The target was a helix-turn-helix protein from Anaerospora.

Target sequence: MIKPQYALRLAELRSARGLTQQQLADLTGLTRGRLNNYEQGTREPDLVTLQSLADFFQVTTDFLLGRTDTTGDFTAETMSKIDQALDEDPELLAFWLETKKRPDLQLFLKQVKSASPKAIRQMMTIIKMIEEEESDES

Starting binder sequence: SDEEQQNAKILLAVLGLMAFILIKKVSDDPEEREEYIREFEKLHEKAMEKAENPDNPEELEEAKKELKKFLREMLRKLQ

Structure prediction before any mutation:
Amino acid sequence: MIKPQYALRLAELRSARGLTQQQLADLTGLTRGRLNNYEQGTREPDLVTLQSLADFFQVTTDFLLGRTDTTGDFTAETMSKIDQALDEDPELLAFWLETKKRPDLQLFLKQVKSASPKAIRQMMTIIKMIEEEESDES
Amino acid sequence: SDEEQQNAKILLAVLGLMAFILIKKVSDDPEEREEYIREFEKLHEKAMEKAENPDNPEELEEAKKELKKFLREMLRKLQ
Repeated sequence: MIKPQYALRLAELRSARGLTQQQLADLTGLTRGRLNNYEQGTREPDLVTLQSLADFFQVTTDFLLGRTDTTGDFTAETMSKIDQALDEDPELLAFWLETKKRPDLQLFLKQVKSASPKAIRQMMTIIKMIEEEESDES
Repeated sequence: SDEEQQNAKILLAVLGLMAFILIKKVSDDPEEREEYIREFEKLHEKAMEKAENPDNPEELEEAKKELKKFLREMLRKLQ
């Protein structure tokens, strides 16, 4: 059975943040069971729930629904600015060019553009948790 | 400007991402990783403060150079 885009994107966004379904439920005011049903595509989120999830992940509801990719031009522009900032550091640039191929990190970068400094600090904590969990899952 | 400030924040977030990945690659010892993380977080918070209060753009550029230097040291340890 083909899952709807909101189910796939919700699971991807949650996983990219290194959150369990229970942790996301606690952070968004949903139950774990309902979140699992959204991620399996067996239950469609209502508009209020969709907006809450979109707000938490700092994406549009259109992105979460799969009605748009976050703009390819927007993402390409952001990537280009980072590449330019590292241009004088060829070893860092090379490492960055390999790192940015990870799909989970591309989603993170799309969200950073509009983030406040406090939100960026919170995102950094989440990335630290994600990298630690990936090491444990070897 | 607001655009310049946001660009700085985006870069600092990217440098943080790279640092956590590199620190994990450099060391399997959790205590050694935490020491590197503490060093990086001090530099990163300093840079974020300069990005939030851009009274002197040269201070922000110096903070960025310190972060990049830390990252280059981590890369060197992988070789």

All structures and outcomes described here were computed from predicted models of the binding interface, not measured.

## Trial 1

Binder glycine 16 was changed to lysine and glutamate 41 to leucine. The old residues had grazed target Met124 and Lys128, respectively. The variant was predicted to be far less able to bind, so the starting design remained the parent, the best design so far. No reliable pose emerged, possibly because lysine brought bulk and charge into a tight space.

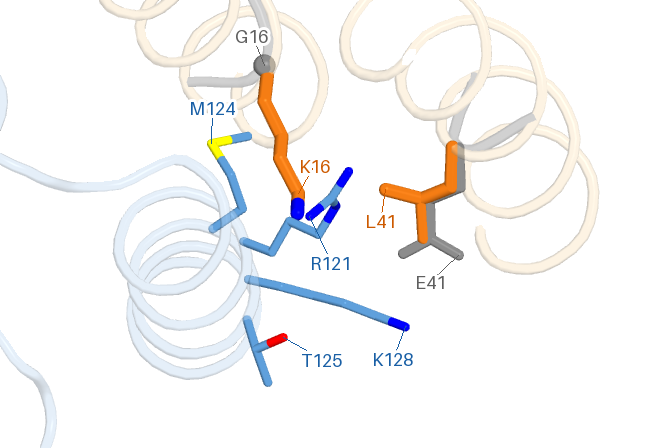
Glycine 16 to lysine and glutamate 41 to leucine, overlaid on the parent's pose near target Met124 and Lys128, with old side chains gray, new ones orange and target residues blue. In every panel, a dashed line is a polar contact in that particular model; the text goes by what most predictions agree on, which may be fewer bonds.

## Trial 2

The swaps were glutamine 6 to methionine, valine 14 to methionine and isoleucine 21 to tyrosine. On the target, the glutamine had hydrogen-bonded to the Lys113 backbone, the valine had touched Ile82 and Trp96, and the isoleucine Phe95. Predicted binding went down. The variant could not be placed confidently; a lost hydrogen bond or crowding by larger side chains may have contributed.

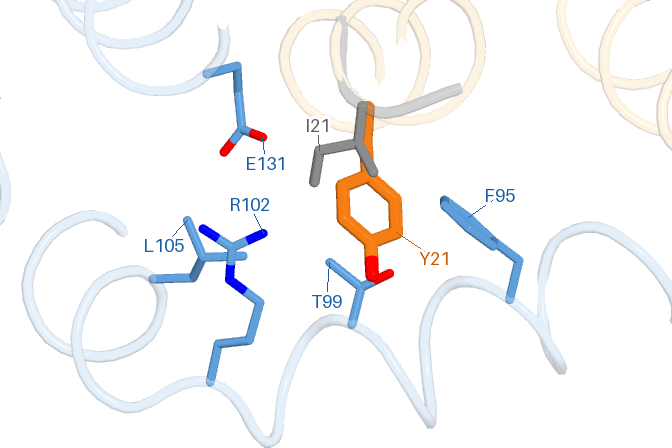
Isoleucine 21 to tyrosine, overlaid on the parent's pose near target Phe95 and Arg102.

## Trial 3

Binder glutamate 3, salt-bridged to target Lys81, was changed to glutamine, and valine 14, against target Ile82 and Trp96, to serine. Contact with the target was expected to weaken greatly. No dependable pose was found. Small, polar serine probably suited that hydrophobic patch poorly, although a charge pair was also removed.

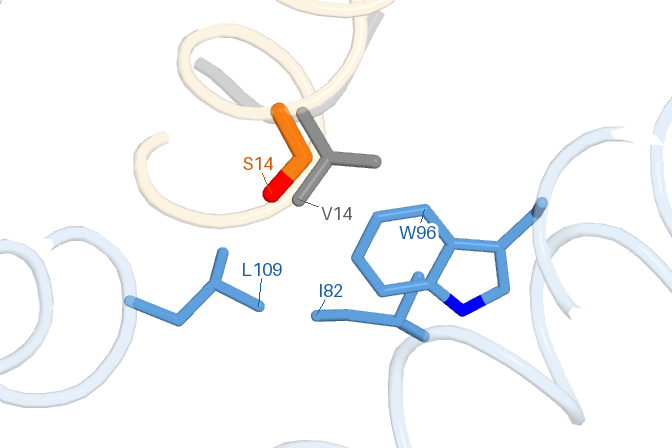
Valine 14 to serine, overlaid on the parent's pose near target Ile82 and Trp96.

## Trial 4

This trial changed leucine 17 to methionine, phenylalanine 20 to tyrosine and leucine 75 to valine. The first had touched target Leu105 and Ile127, the second Met124 and Lys128, and the third Glu91, Leu92 and Phe95. Modelled binding was better, and the variant became the parent.

Binder Met17 additionally reached target Leu109, the tyrosine kept the old ring's partners, and the valine retained only target Glu91. Flexible methionine may have fitted the hydrophobic surface better, but no swap was isolated.

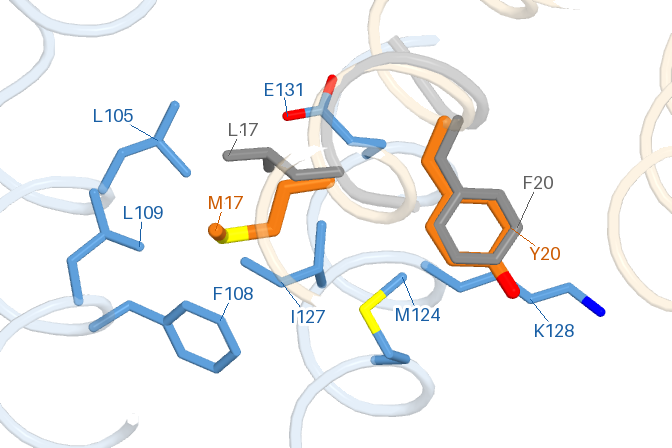
Leucine 17 to methionine and phenylalanine 20 to tyrosine, with target Leu105, Leu109, Met124 and Lys128.

## Trial 5

The swaps were lysine 9 to isoleucine, aspartate 28 to serine and methionine 48 to lysine. Binder Lys9 and Met48 had both rested on target Pro117 and Ile120, while loop residue Asp28 had no lasting contact. Together the swaps impaired predicted binding. Binder Ile9 kept only target Ile120, and the new lysine lay near target Arg121, likely exchanging hydrophobic packing for repulsion.

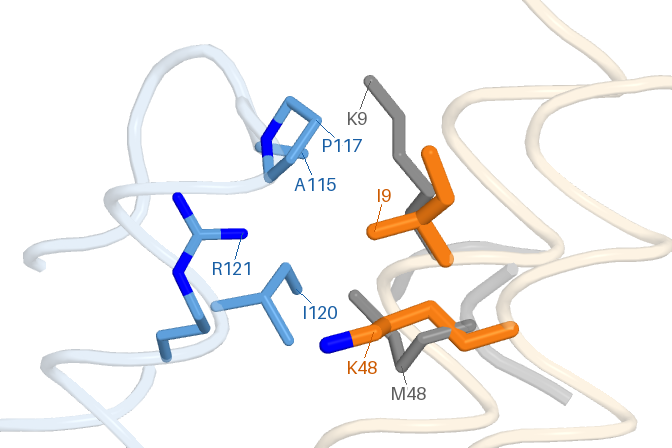
Lysine 9 to isoleucine and methionine 48 to lysine, with target Pro117, Ile120 and Arg121.

## Trial 6

Binder lysine 24 was changed to methionine, lysine 25 to arginine and methionine 48 to phenylalanine. The first had formed salt bridges with target Glu131 and Glu134, the second had touched Phe95, and the third Pro117 and Ile120. The modelled complex showed essentially unchanged binding, and the parent was kept.

Binder Met24 lay against target Glu131 and Glu132, the arginine added a salt bridge to target Glu98, and the phenylalanine kept its predecessor's partners. These gains may have offset the lost salt bridges.

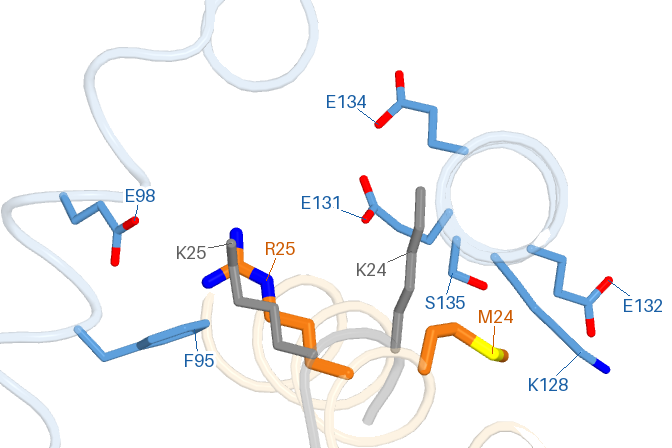
Lysine 24 to methionine and lysine 25 to arginine, with target Glu98, Glu131 and Glu132.

## Trial 7

This trial changed glycine 16 to isoleucine, lysine 24 to asparagine and glutamate 52 to phenylalanine. The glycine had grazed target Met124, while the lysine had paired with target Glu131 and Glu134 and the glutamate with Arg121. The binder was predicted to be much less able to bind. Isoleucine pressed against target Met124, asparagine scarcely reached the target, and phenylalanine touched only target Pro117. Uncompensated loss of salt bridges was a plausible cause.

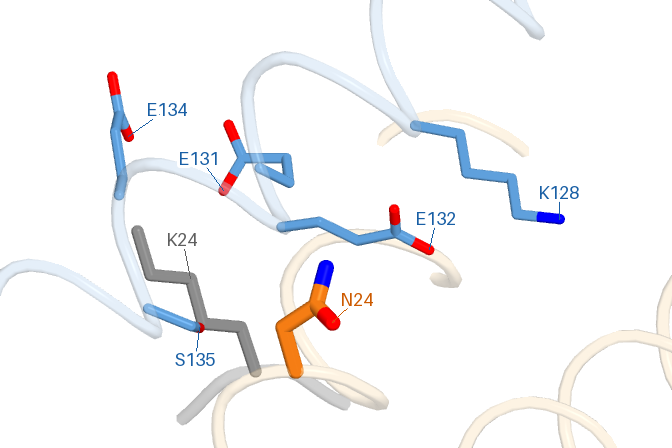
Lysine 24 to asparagine, with target Glu131, Glu134 and Ser135.

## Trial 8

The swaps were methionine 18 to isoleucine, glutamate 41 to glutamine and glutamate 52 to tryptophan. The methionine had nestled against target Leu92, Phe95 and Trp96; the glutamates had brushed target Lys128 and paired with Arg121, respectively. Computed binding fell sharply, leaving no trustworthy pose. Branched isoleucine may have fitted the aromatic patch badly, and tryptophan could not form the salt bridge.

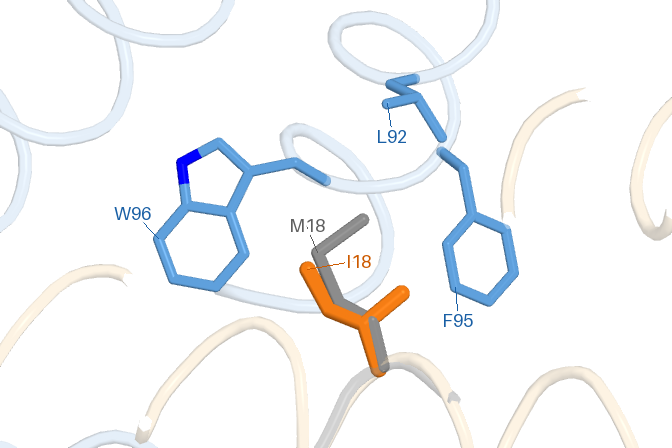
Methionine 18 to isoleucine, overlaid on the parent's pose near target Leu92, Phe95 and Trp96.

## Trial 9

Binder tyrosine 20 was changed to isoleucine, lysine 68 to arginine and arginine 72 to glutamate. The tyrosine had covered target Met124 and Lys128, and both basic residues had paired with target Asp89. The interaction was expected to weaken greatly. The pose was uncertain, but losing the ring and placing an acid near target Asp89 and Glu91 were both possible causes.

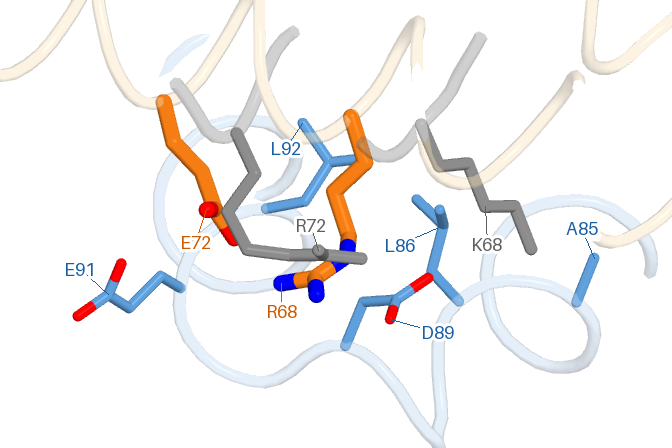
Lysine 68 to arginine and arginine 72 to glutamate, with target Ala85, Asp89 and Glu91.

## Trial 10

This trial changed isoleucine 10 to lysine, glycine 16 to alanine and isoleucine 37 to serine. The first had sat among target Thr78, Ile82, Val112 and Lys113, the second near Met124, and the third against Lys128. Binding was predicted to be far poorer. No convincing pose resulted, perhaps because lysine put a charge into a largely hydrophobic site.

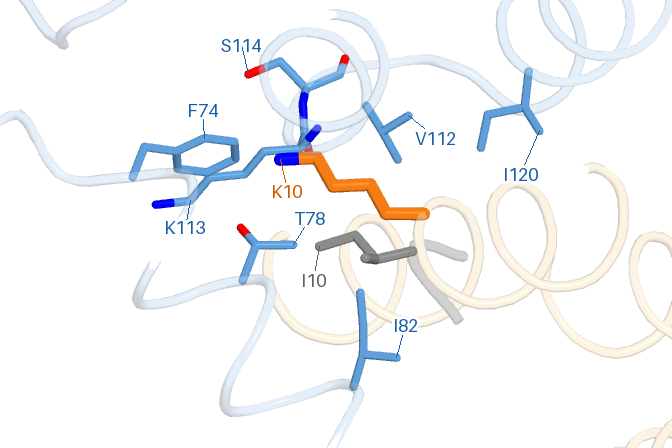
Isoleucine 10 to lysine, overlaid on the parent's pose near target Ile82, Val112 and Lys113.

## Trial 11

Binder alanine 13, against target Val112, was changed to leucine, and arginine 72, in contact with target Asp89 and Glu91, to tyrosine. The pair severely impaired modelled binding. The binder could not be positioned reliably. Leucine may have been too large for the alanine's space, although the tyrosine's effect could not be separated.

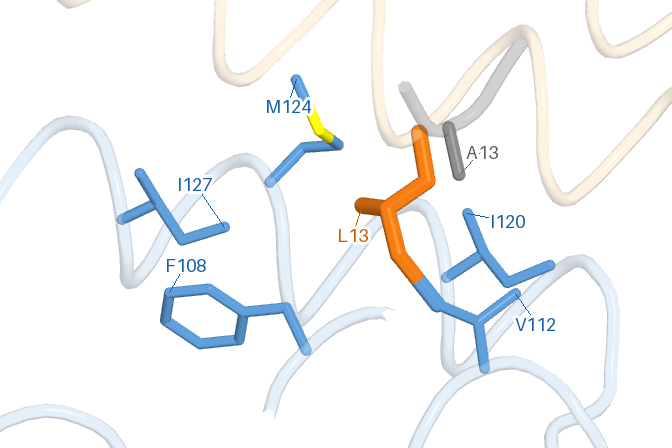
Alanine 13 to leucine, with target Phe108, Val112 and Met124.

## Trial 12

The swaps were lysine 9 to leucine, methionine 48 to phenylalanine and arginine 72 to glycine. The first two had rested on target Pro117 and Ile120, and the arginine had paired with target Asp89. The modelled complex showed improved binding, and this variant became the parent.

Binder Leu9 and Phe48 kept those partners, the ring also reached target Arg121, and binder Gln6 gained hydrogen bonds to the target backbone at Val112 and Ala115. Glycine made little contact, so the arginine's salt bridge appeared dispensable. Better hydrophobic coverage may have helped, though Phe48 had brought no net gain with different companions in trial 6.

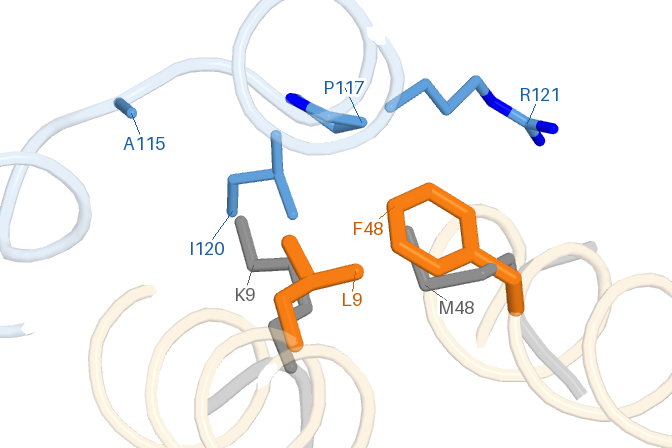
Methionine 48 to phenylalanine and lysine 9 to leucine, with target Pro117, Ile120 and Arg121.

## Trial 13

Binder lysine 24, salt-bridged to target Glu131 and Glu134, was changed to methionine, and leucine 67, which lacked a persistent contact, to valine. The variant was predicted to be better able to bind and became the parent.

Methionine lay along target Glu131, Glu132 and Ser135, while valine stayed off the interface. As in trial 6, binder Arg33 gained a salt bridge to target Asp136. The new contacts probably outweighed the lost charge pairs here, although valine could have acted indirectly.

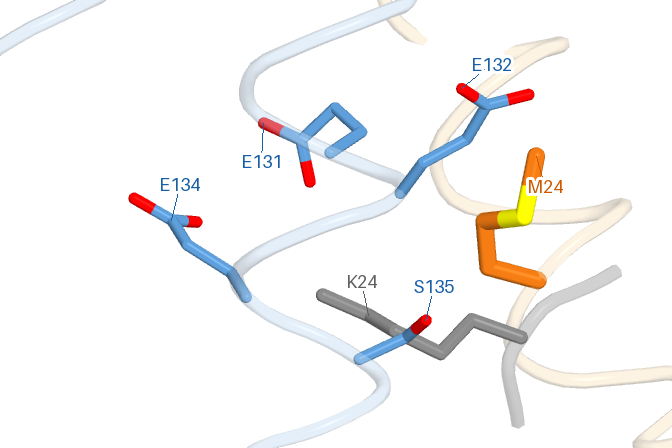
Lysine 24 to methionine, with target Glu131, Glu132 and Ser135.

## Trial 14

This trial changed methionine 18 to tyrosine, leucine 22 to valine and valine 75 to glutamine. All three had touched target Phe95, and the methionine also Leu86 and Trp96. Predicted binding dropped steeply, with no well-defined pose. A bulkier, a shorter and a more polar side chain together probably disrupted this hydrophobic cluster.

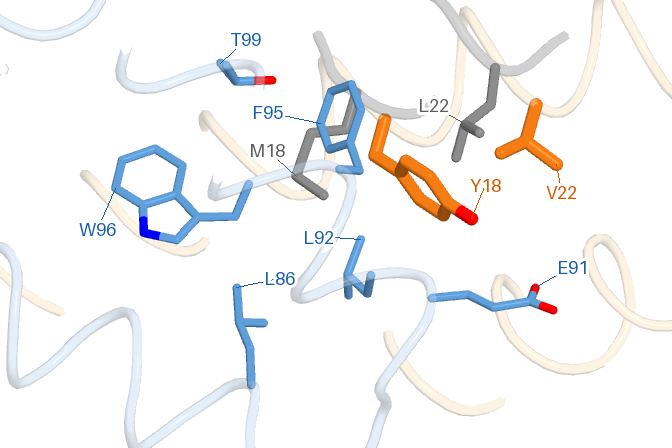
Methionine 18 to tyrosine and leucine 22 to valine, with target Leu86, Phe95 and Trp96.

## Trial 15

The swaps were asparagine 7 to glutamate, leucine 11 to tyrosine and arginine 76 to asparagine. The first had grazed target Lys81, the second had touched Ile82 and Ala85, and the third had paired with Asp89 and Glu91. Binding was expected to persist roughly unchanged, and the parent was kept. Glutamate formed a salt bridge with target Lys81, perhaps compensating for those lost with the arginine, while tyrosine retained only target Ala85.

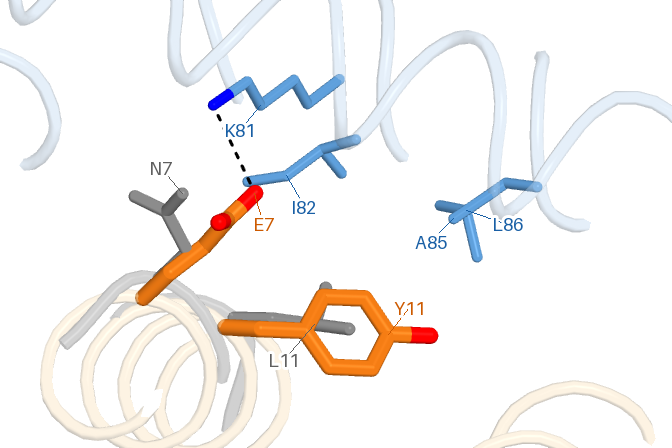
Leucine 11 to tyrosine and asparagine 7 to glutamate, with target Lys81, Ile82 and Ala85.

## Trial 16

Binder arginine 33 was changed to lysine and lysine 68 to alanine. The first had bonded to target Ser135 and Asp136; the second had hydrogen-bonded to the target's Ala85 backbone and touched Leu86. Computed binding was poorer. Binder Lys33 preserved the arginine's interactions, whereas Ala68 only skimmed target Leu92, making the alanine the likelier cause.

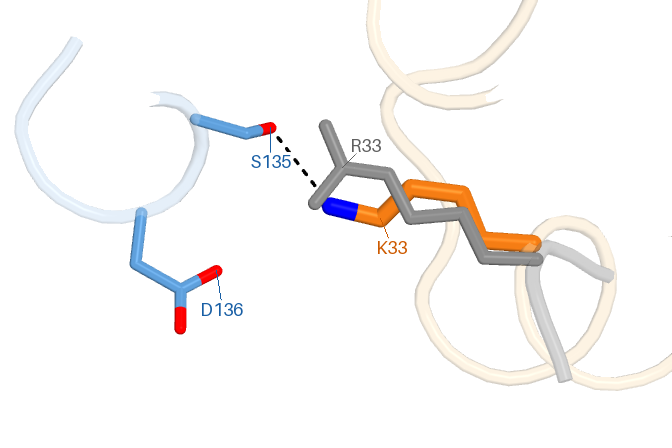
Arginine 33 to lysine, with target Ser135 and Asp136.

## Trial 17

Binder methionine 17 was returned to leucine and tyrosine 20 to phenylalanine. The methionine had touched target Leu105 and Ile127, and the tyrosine Met124, Lys128 and Glu131. The reversal impaired predicted binding. Leucine traded target Leu105 for Phe108, phenylalanine traded target Met124 for Glu132, and binder Met24 lost its packing. This suggested that the pair had contributed in trial 4, without distinguishing between them.

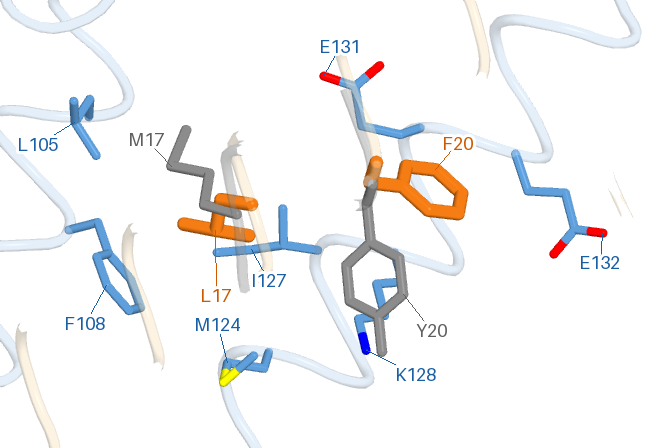
Methionine 17 to leucine and tyrosine 20 to phenylalanine, with target Leu105, Phe108, Met124 and Glu132.

## Trial 18

This trial changed glutamine 6 to methionine, asparagine 7 to glutamine and lysine 68 to isoleucine. The old glutamine had hydrogen-bonded to the target backbone at Val112, Lys113 and Ala115, and the lysine at Ala85; the asparagine had grazed target Lys81. The modelled complex showed greatly impaired binding. Methionine touched target Ile120, glutamine Lys81, and isoleucine Ala85 and Leu86, but this packing apparently could not replace the backbone hydrogen bonds.

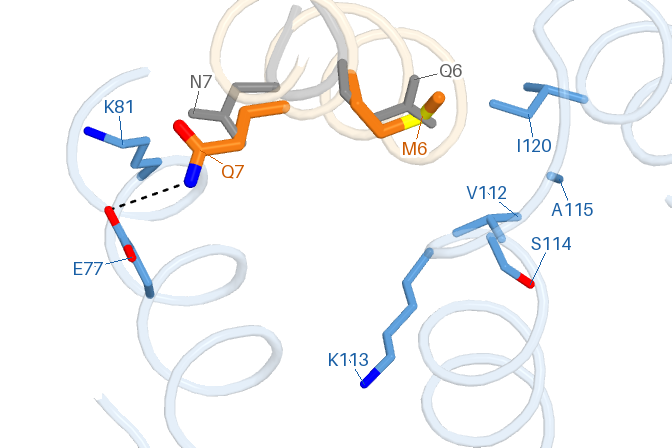
Glutamine 6 to methionine and asparagine 7 to glutamine, with target Lys81, Lys113 and Ile120.

## Trial 19

Binder glutamine 6 was changed to lysine and lysine 68 to phenylalanine. They had hydrogen-bonded to the target backbone around Lys113 and at Ala85, respectively. The variant was predicted to be far less able to bind, and no credible pose emerged. Lysine probably could not mimic an amide that both donates and accepts hydrogen bonds, and the phenylalanine ring offered neither function.

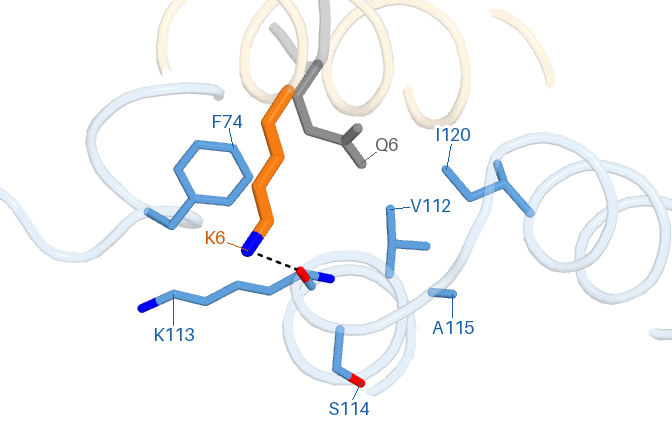
Glutamine 6 to lysine, with target Val112, Lys113 and Ala115.

## Final design

The best design came from trial 13, carried the swaps from trials 4, 12 and 13, and was predicted to bind far better than the starting binder.

Final binder sequence: SDEEQQNALILLAVLGMMAYILIMKVSDDPEEREEYIREFEKLHEKAFEKAENPDNPEELEEAKKEVKKFLGEMVRKLQ

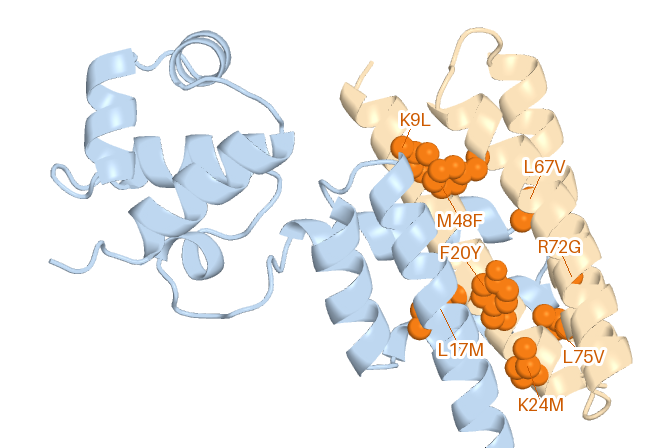
The final complex, with the target pale blue, the binder pale orange and side chains that differ from the start as orange spheres.

## What the predictions favored

The predictions favored a hydrophobic face on the binder's first helix, though individual preferences were inferred from combined swaps. Binder Ile10, Leu11 and Val14 covered target Phe74, Ile82, Trp96 and Val112, while binder Met18, Ile21 and Leu22, joined by Val75, surrounded target Phe95. Methionine at binder position 17 with tyrosine at 20 was preferred, as were small residues at 13 and 16. Binder Leu9 and Phe48 suited the surface around target Pro117, and binder Met24 the stretch around target Glu131.

Polar anchors bordered this core. Binder Gln6 and Lys68 hydrogen-bonded to the target backbone, and every variant replacing either was predicted to bind worse. The models also placed binder Glu45 and Glu52 against target Arg121, and a basic residue at binder position 33 against target Asp136.

The predictions argued against charged or polar side chains at binder positions 10 and 14, added bulk at 13 and 16, branched or aromatic replacements at 18, positive charge at 48, and trading the backbone hydrogen bonds for hydrophobic contact.